The target is a RidA family protein from Acinetobacter, and the binder is a nanobody, a single antibody domain with three variable loops (CDR1, CDR2 and CDR3) on a conserved framework.

Target sequence: MTFSNPDIGYFEQDLFDAFSFSQIAETEHMVFFSGVAPLKGGLADLQLIGSNSSEQLSFVLDIIEKCLKHSNLEKKNIIAWTFYTTDIQEFAAKASPVLNQWLEGHKPTSTTVEVSGLIHPEQTIEITVTALRT

Starting nanobody sequence: EVQLVESGGGLVQPGGSLTLSCAASGFSLSDYWLAWYRQAPGKKRELVAGIGTFGSTVYMDSVKGRFTISRDNAKNSVYLQMNSLRAEDTAVYYCAAARFSYEGGSGGELYWGQGTLVTVSS

The predicted pose of the binder on its target:
């Protein structure tokens, strides 16, 4: 079982150390990503990426794709994902076409929930991913 | 008032030693990940050494074997012993204390000291 924090333009290593988490956990068959947020940098310069929920979602999907590539996986290897949003009406109206296009016909199991807040006060979305090696 | 205060910086010859100290007031360090960062002019602030609540340590590659981080929860302090100093170690050194908390802005509590200058020069 392997834990890693790839250098993909996301978090720096000091964030993972300070808050005791890893970005990717891999077993022989299963790959798990920590929740991907529209944030970038380390403790000294952490910043929100995206001035609105669409731009935040775009960044989060880019990071997910980079995590997949790090693990030698593709979008079709995603078997499940969970969406946490601070505004479920906006998410339902605006996010679905972006996600459908990004998935390119792939249909993982999906959960979407509205939450009162996420780790950053201006963050609108966070996505957890489970993938399977085939 | 929550505060981290560094001390022990100064001018030192190459090959010399310094001990940096950082004391907290207004809160207890015992539940915090503690670290020393440094920033040279025109460079990004970078992690030098970190120490977890249970004593596990990490070091940047260039200081391994020369620097030692330690914590003393009874004195509410964190230390950096710097040996075999090089000109490249010249920087302002900052202590930091971090922990996960929903009360913080980015989902965590993060405190920084004001910094202490270390100059390694002939």
């Amino acid at each position: 079982m392997t834990f890693s924090n790839p250098d993909i333009g996301y978090f720096e290593q000091d964030l993972f150390d300070a808050f005791s988490f890893s970005q990717i956990a891999e077993t022989e068959h299963m790959v798990f990503f920590s929740g991907v947020a529209p944030l970038k940098g380390g403790l000294a310069d952490l910043q929100l990426i995206g001035s609105n929920s669409s731009e935040q979602l775009s960044f989060v999907l880019d990071i997910i794709e980079k995590c997949l590539k790090h693990s030698n996986l593709e979008k079709k290897n995603i078997i499940a994902w969970t969406f946490y949003t601070t505004d479920i009406q906006e998410f339902a109206a605006k996010a679905s076409p972006v996600l459908n296009q990004w998935l390119e016909g792939h249909k993982p199991t999906s959960t979407t929930v509205e939450v009162s807040g996420l780790i950053h006060p201006e963050q609108t979305i966070e996505i957890t991913v489970t993938a399977l090696r085939t | 008032e929550v505060q981290l205060v560094e001390s022990g910086g100064g001018l030192v010859q190459p090959g010399g030693s310094l001990t940096l100290s950082c004391a907290a007031s207004g809160f207890s360090l015992s539940d915090y990940w503690l670290a020393w960062y440094r920033q040279a002019p025109g460079k990004k602030r970078e992690l030098v050494a970190g120490i977890g609540t249970f004593g596990s340590t990490v070091y940047m590659d260039s200081v391994k074997g020369r620097f030692t981080i330690s914590r003393d929860n009874a004195k509410n302090s964190v230390y950096l012993q710097m040996n075999s100093l090089r000109a490249e170690d010249t920087a302002v050194y900052y202590c930091a204390a971090a922990r996960f908390s929903y009360e913080g802005g980015s989902g965590g509590e993060l405190y920084w000291g004001q910094g202490t200058l270390v100059t390694v020069s002939s």

The site on the target comprises D14, D17, A18 and F19 in helices, together with the loop residues E12, L43 to L46 and G117 to I119. Numbering is sequential along each chain and follows no antibody scheme. All structures and outcomes here are computed rather than measured, and real binding may differ. Each candidate is made from the current lead, initially the starting nanobody, and compared with it.

If we introduce R99->Y and G107->H, both in CDR3, the prediction is looser binding. The first change trades a positive charge for an aromatic ring, and the second gives a flexible glycine position a bulky side chain. Neither the starting nanobody nor this candidate can be placed reliably on the target, so no contact explains the decline.

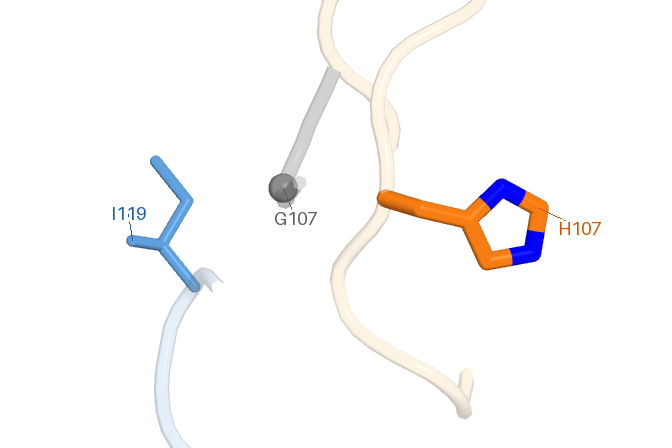
The G107->H change near target I119, with the old side chain in gray, the new one in orange and target residues in blue. Each close-up shows one of several predicted models, with close polar atoms joined by dashes; the text follows the consensus of the predictions, so the two can differ.

The short version for R99->G with G107->R: likely worse binding. This pair in effect moves an arginine further along CDR3 while keeping the net charge. The binding mode remains uncertain, and the contributions of the two changes cannot be separated.

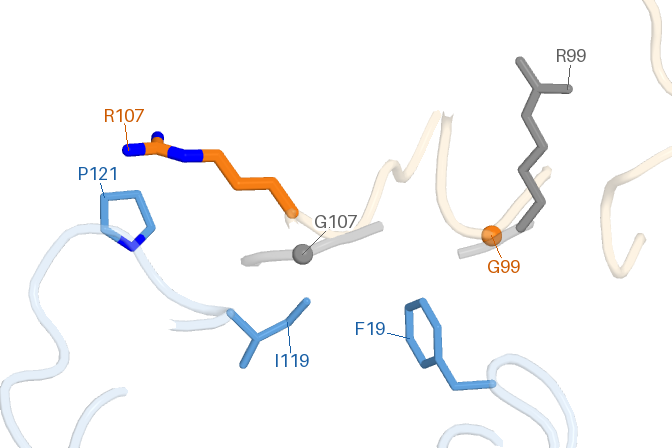
R99->G and G107->R, shown with target F19, I119 and P121.

G105->M, compared with the current lead, is predicted to reduce affinity for the target. Methionine adds a long hydrophobic side chain to CDR3 and removes some of glycine's backbone freedom. Without a dependable model of the complex, it is unclear whether either property is responsible.

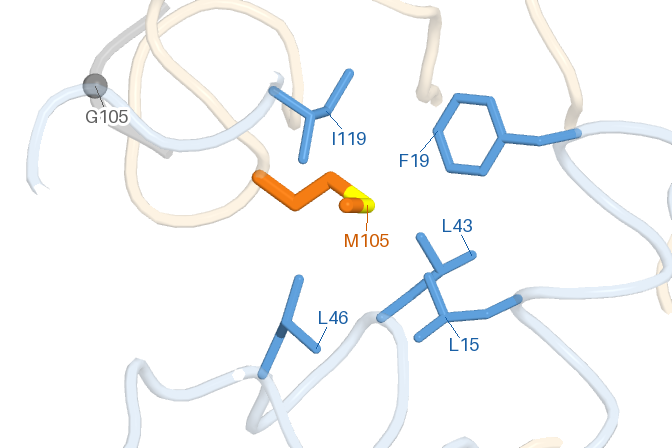
G105->M with target L15, F19, L43, L46 and I119, the old binder superimposed on the new pose.

For the candidate carrying G105->E and G108->P, the predicted affinity holds roughly steady. A defined pose does emerge, in which the CDR3 proline at 108 rests against target F19 while the glutamate at 105 finds no lasting partner. Proline's nonpolar ring is a reasonable match for an aromatic side chain, but the pair offers no clear advantage, and the starting nanobody remains the current lead.

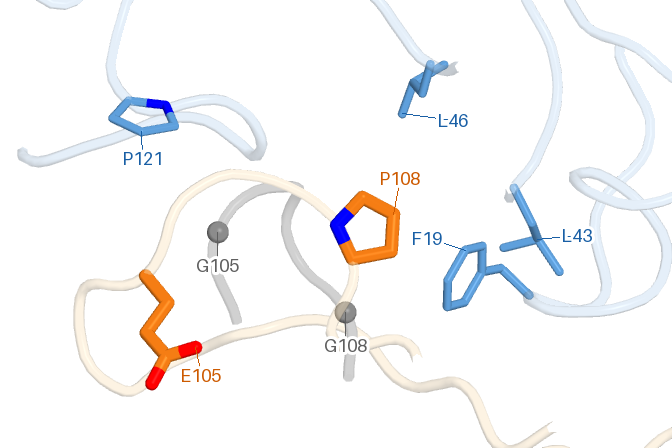
G105->E and G108->P, shown with target F19, L43, L46 and P121.

With R99->G and G107->H, modelled engagement of the target wanes. CDR3 loses a positive charge and has its flexibility redistributed, and no credible pose results. Every candidate so far that replaces R99 fares worse, but each also alters position 107, so the arginine's own role is unresolved.

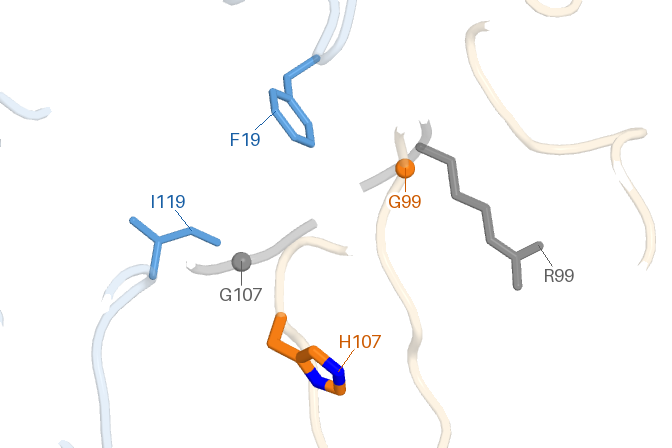
R99->G and G107->H, shown with target F19 and I119.

Per the model, Y102->F probably impairs recognition of the target. This CDR3 change keeps the aromatic ring and removes only the hydroxyl. A lost hydrogen bond is a plausible cause, although neither version is positioned well enough to identify a partner.

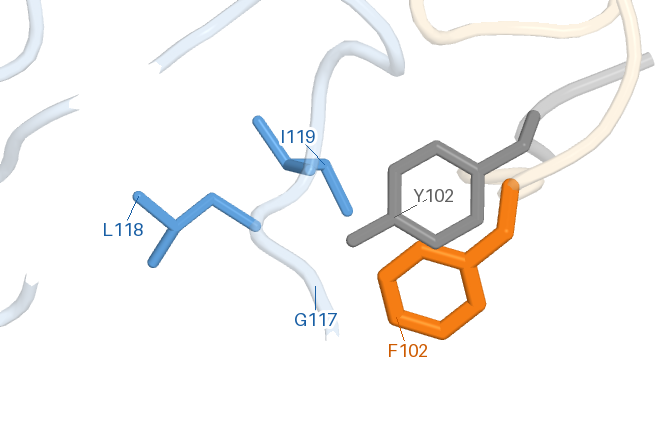
Y102->F with target G117, L118 and I119, the old binder superimposed on the new pose.

If we introduce G107->H alone, we can expect looser binding. The complex is again poorly defined and offers no structural explanation. The result does show that histidine here is unfavorable in the starting loop, so the earlier declines involving it need not be due to position 99.

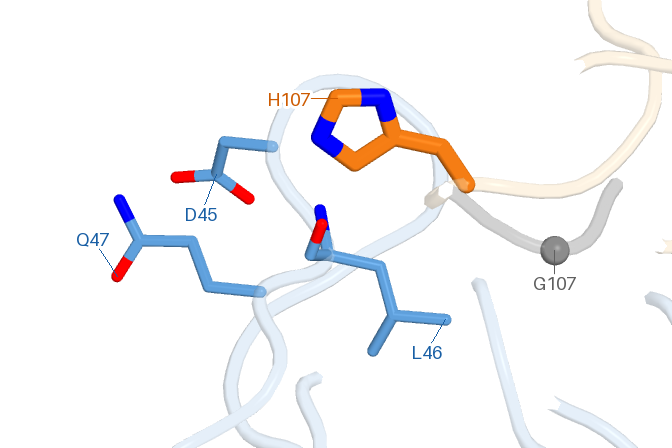
G107->H with target D45, L46 and Q47, the old binder superimposed on the new pose.

In brief, G108->I gives better predicted binding. Where the glycine version has no settled placement, the CDR3 isoleucine lies against target F19, L43 and L46. These residues form a hydrophobic patch spanning a helix and a loop, and a branched nonpolar side chain probably covers it more fully than glycine can, or than the earlier proline, which reaches only F19. This candidate becomes the current lead.

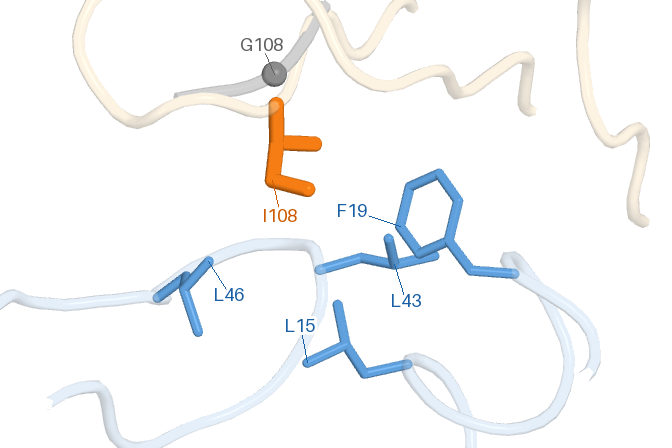
G108->I with target L15, F19, L43 and L46, the old binder superimposed on the new pose.

S106->P with G107->R, compared with the current lead, is predicted to enhance affinity greatly. In CDR3, the serine only grazes target L46, H120 and P121, whereas the proline sits against L118. Position 107 stays peripheral, with glycine brushing target I119 and P121 and arginine only I119.

The wider interface also shifts. In the nanobody framework, K44 gains a salt bridge to target D45, L47 meets target D14, and W112 meets target A44. Meanwhile, binder Y102 gives up its hydrogen bond to the backbone of target L118 and its contact with P121, and binder I108 leaves target L46. Proline may stiffen the loop in a shape that brings the framework into play, though neither change is tested alone. Both are carried forward in the new lead.

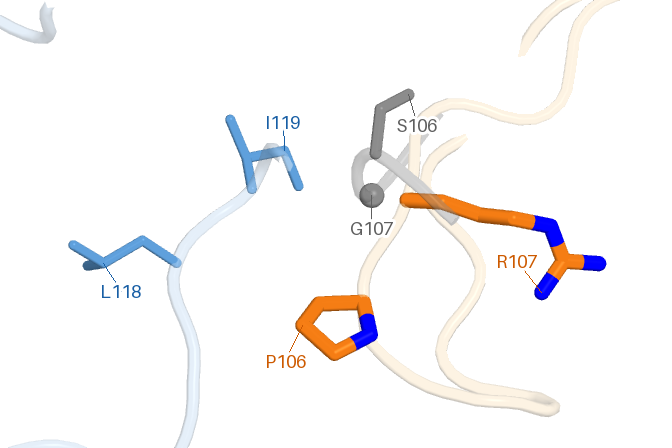
S106->P and G107->R with target L118 and I119, the old binder superimposed on the new pose.

For the V58->E candidate, the computed affinity declines. Valine at this CDR2 position lies against target D17. Glutamate keeps that contact but puts its own negative charge close to the aspartate, so repulsion is the likely cost. Valine is retained.

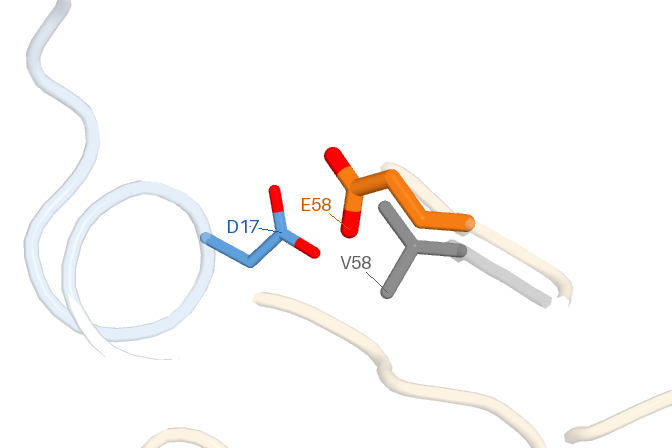
V58->E, shown with target D17.

With W33->F and P106->L, predicted engagement of the target falls sharply. In CDR1, tryptophan spans target D17, A18 and L43, and the smaller phenylalanine no longer reaches L43. In CDR3, leucine contacts target I119 instead of L118 and lacks proline's backbone constraint. The salt bridge from binder K44 to target D45 also disappears. Either change could account for much of the loss, and neither is kept.

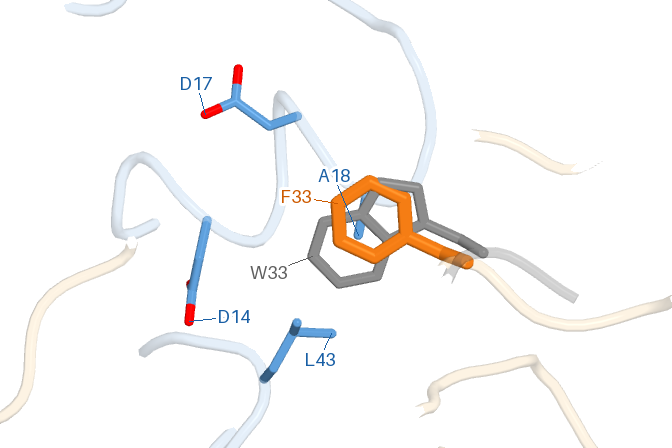
W33->F, shown with target D14, D17, A18 and L43.

According to the model, V58->H with R107->F probably impairs recognition severely. Histidine still lies against target D17, and phenylalanine replaces arginine's marginal contact with I119 by packing against target L46 and H120. Binder I108 gains contact with target L43 and L46, as does binder L110 with target A44. However, framework Y37 loses both its hydrogen bond and its packing with target D14, and the salt bridge from binder K44 to target D45 breaks. One reading is that the extra hydrophobic contact in CDR3 draws the framework away from more valuable polar interactions.

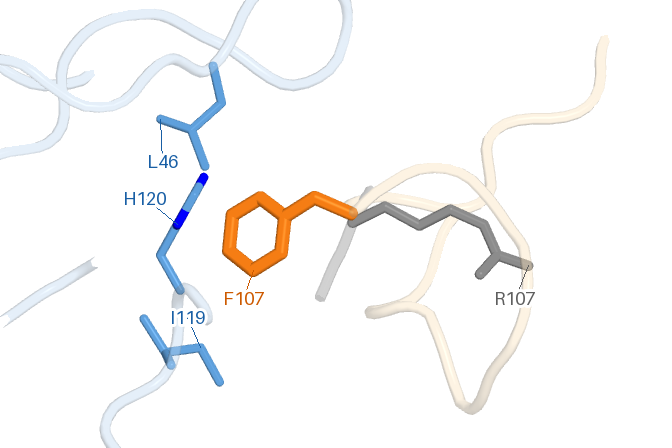
R107->F with target L46, I119 and H120, the old binder superimposed on the new pose.

If we introduce R99->W, the expected result is looser binding. Both side chains merely skim target F19, so the large ring adds no substantial packing. The contacts do not explain the decline, although the arginine may help through its charge or by supporting the shape of CDR3. The current lead is unchanged.

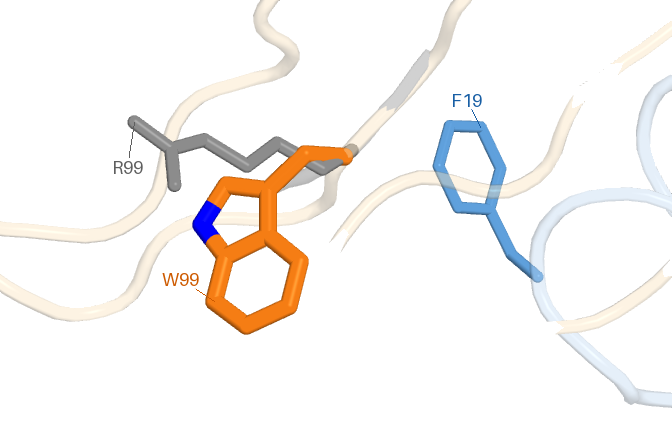
R99->W, shown with target F19.

The short version for F54->D with R107->H: better predicted binding. Position 54 in CDR2 has no persistent contact with the target before or after, and histidine at 107 touches target I119 as lightly as arginine does. The salt bridge from binder K44 to target D45 is lost, so the contacts give no evident reason for the gain, and neither change can be credited alone. Histidine at 107, unfavorable in place of glycine in the starting loop, appears at least tolerable between P106 and I108. This candidate becomes the current lead.

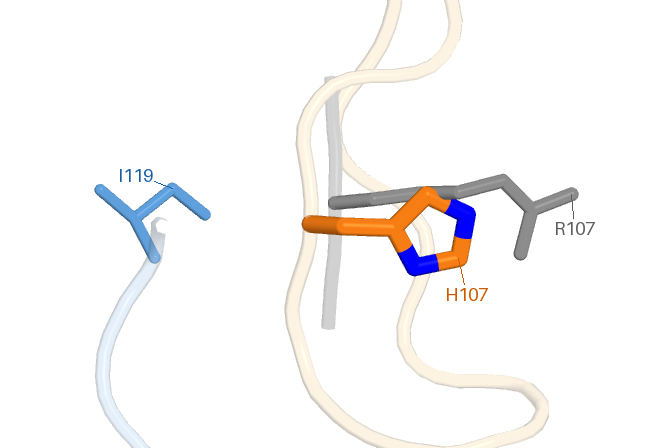
R107->H, shown with target I119.

W33->Y with F100->W, set against the current lead, is predicted to reduce affinity greatly. Like phenylalanine before it, tyrosine at 33 keeps target D17 and A18 but loses L43. At CDR3 position 100, tryptophan contacts target F19 and I119 just as phenylalanine does. The recurring loss of L43 casts suspicion on position 33, although the added bulk at 100 may also be costly.

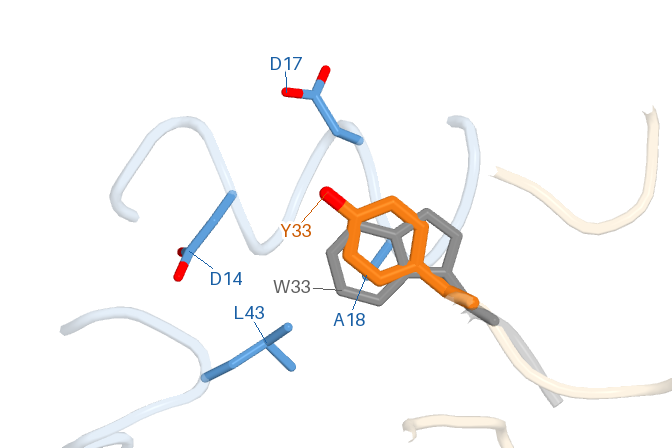
W33->Y, shown with target D14, D17, A18 and L43.

For the W33->N candidate, the modelled affinity declines steeply. A small polar amide replaces the broad ring that covers target D17, A18 and L43, and the nanobody can no longer be placed with confidence. Because this change is made alone, it is the clearest evidence that the tryptophan helps anchor the interface.

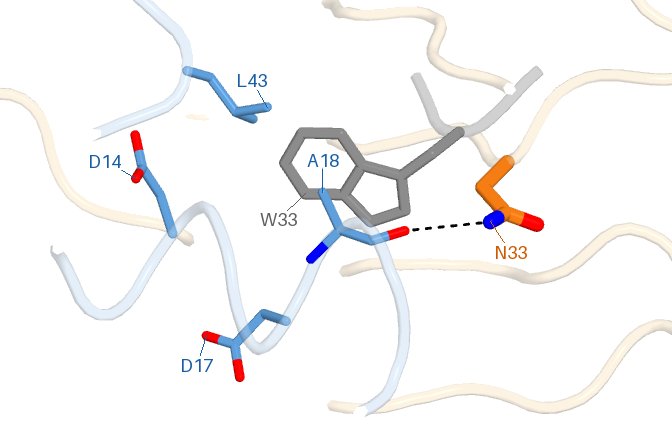
W33->N, shown with target D14, D17, A18 and L43.

The best design overall carries F54->D, S106->P, G107->H and G108->I relative to the starting nanobody. Its predicted binding is far better than that of the start, and its interface is modelled with moderate confidence.

Its sequence is: EVQLVESGGGLVQPGGSLTLSCAASGFSLSDYWLAWYRQAPGKKRELVAGIGTDGSTVYMDSVKGRFTISRDNAKNSVYLQMNSLRAEDTAVYYCAAARFSYEGGPHIELYWGQGTLVTVSS

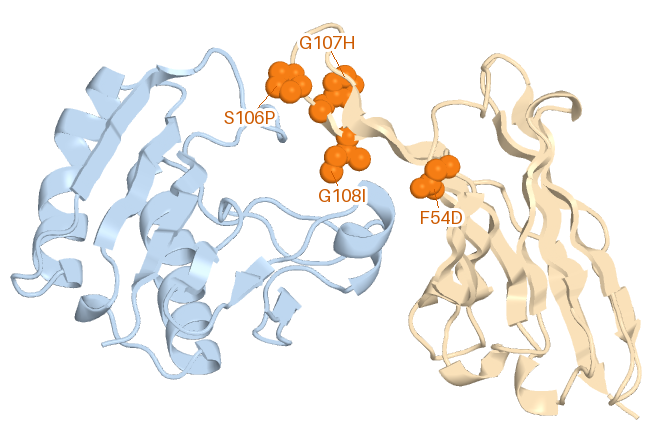
The whole complex, with the target in pale blue, the nanobody in pale orange and the side chains that differ from the start as orange spheres.

Against this target, the predictions favor a binder that covers the nonpolar parts of the site with well-fitted side chains. Tryptophan at 33 bridges target D17, A18 and L43, with binder A98 also against L43. In CDR3, the preferred arrangement has phenylalanine at 100 on target F19 and I119, proline at 106 on G117 and L118, and a branched hydrophobic residue, isoleucine, at 108 on F19. The acidic residues of the site are met by a hydrogen bond donor, a positive charge and neutral packing: binder Y37 bonds to target D14 with binder L47 alongside, binder K44 pairs with target E12 in the best design, and binder V58 rests on target D17. Framework W112 adds contact with target A44.

The predictions disfavor a smaller residue at 33, a negative charge at 58 and tryptophan at 99, while the value of a side chain at 107 seems to depend on its context. They also caution against adding hydrophobic contact in CDR3 when it comes at the expense of the framework's interactions with target D14 and the other acidic residues of the site.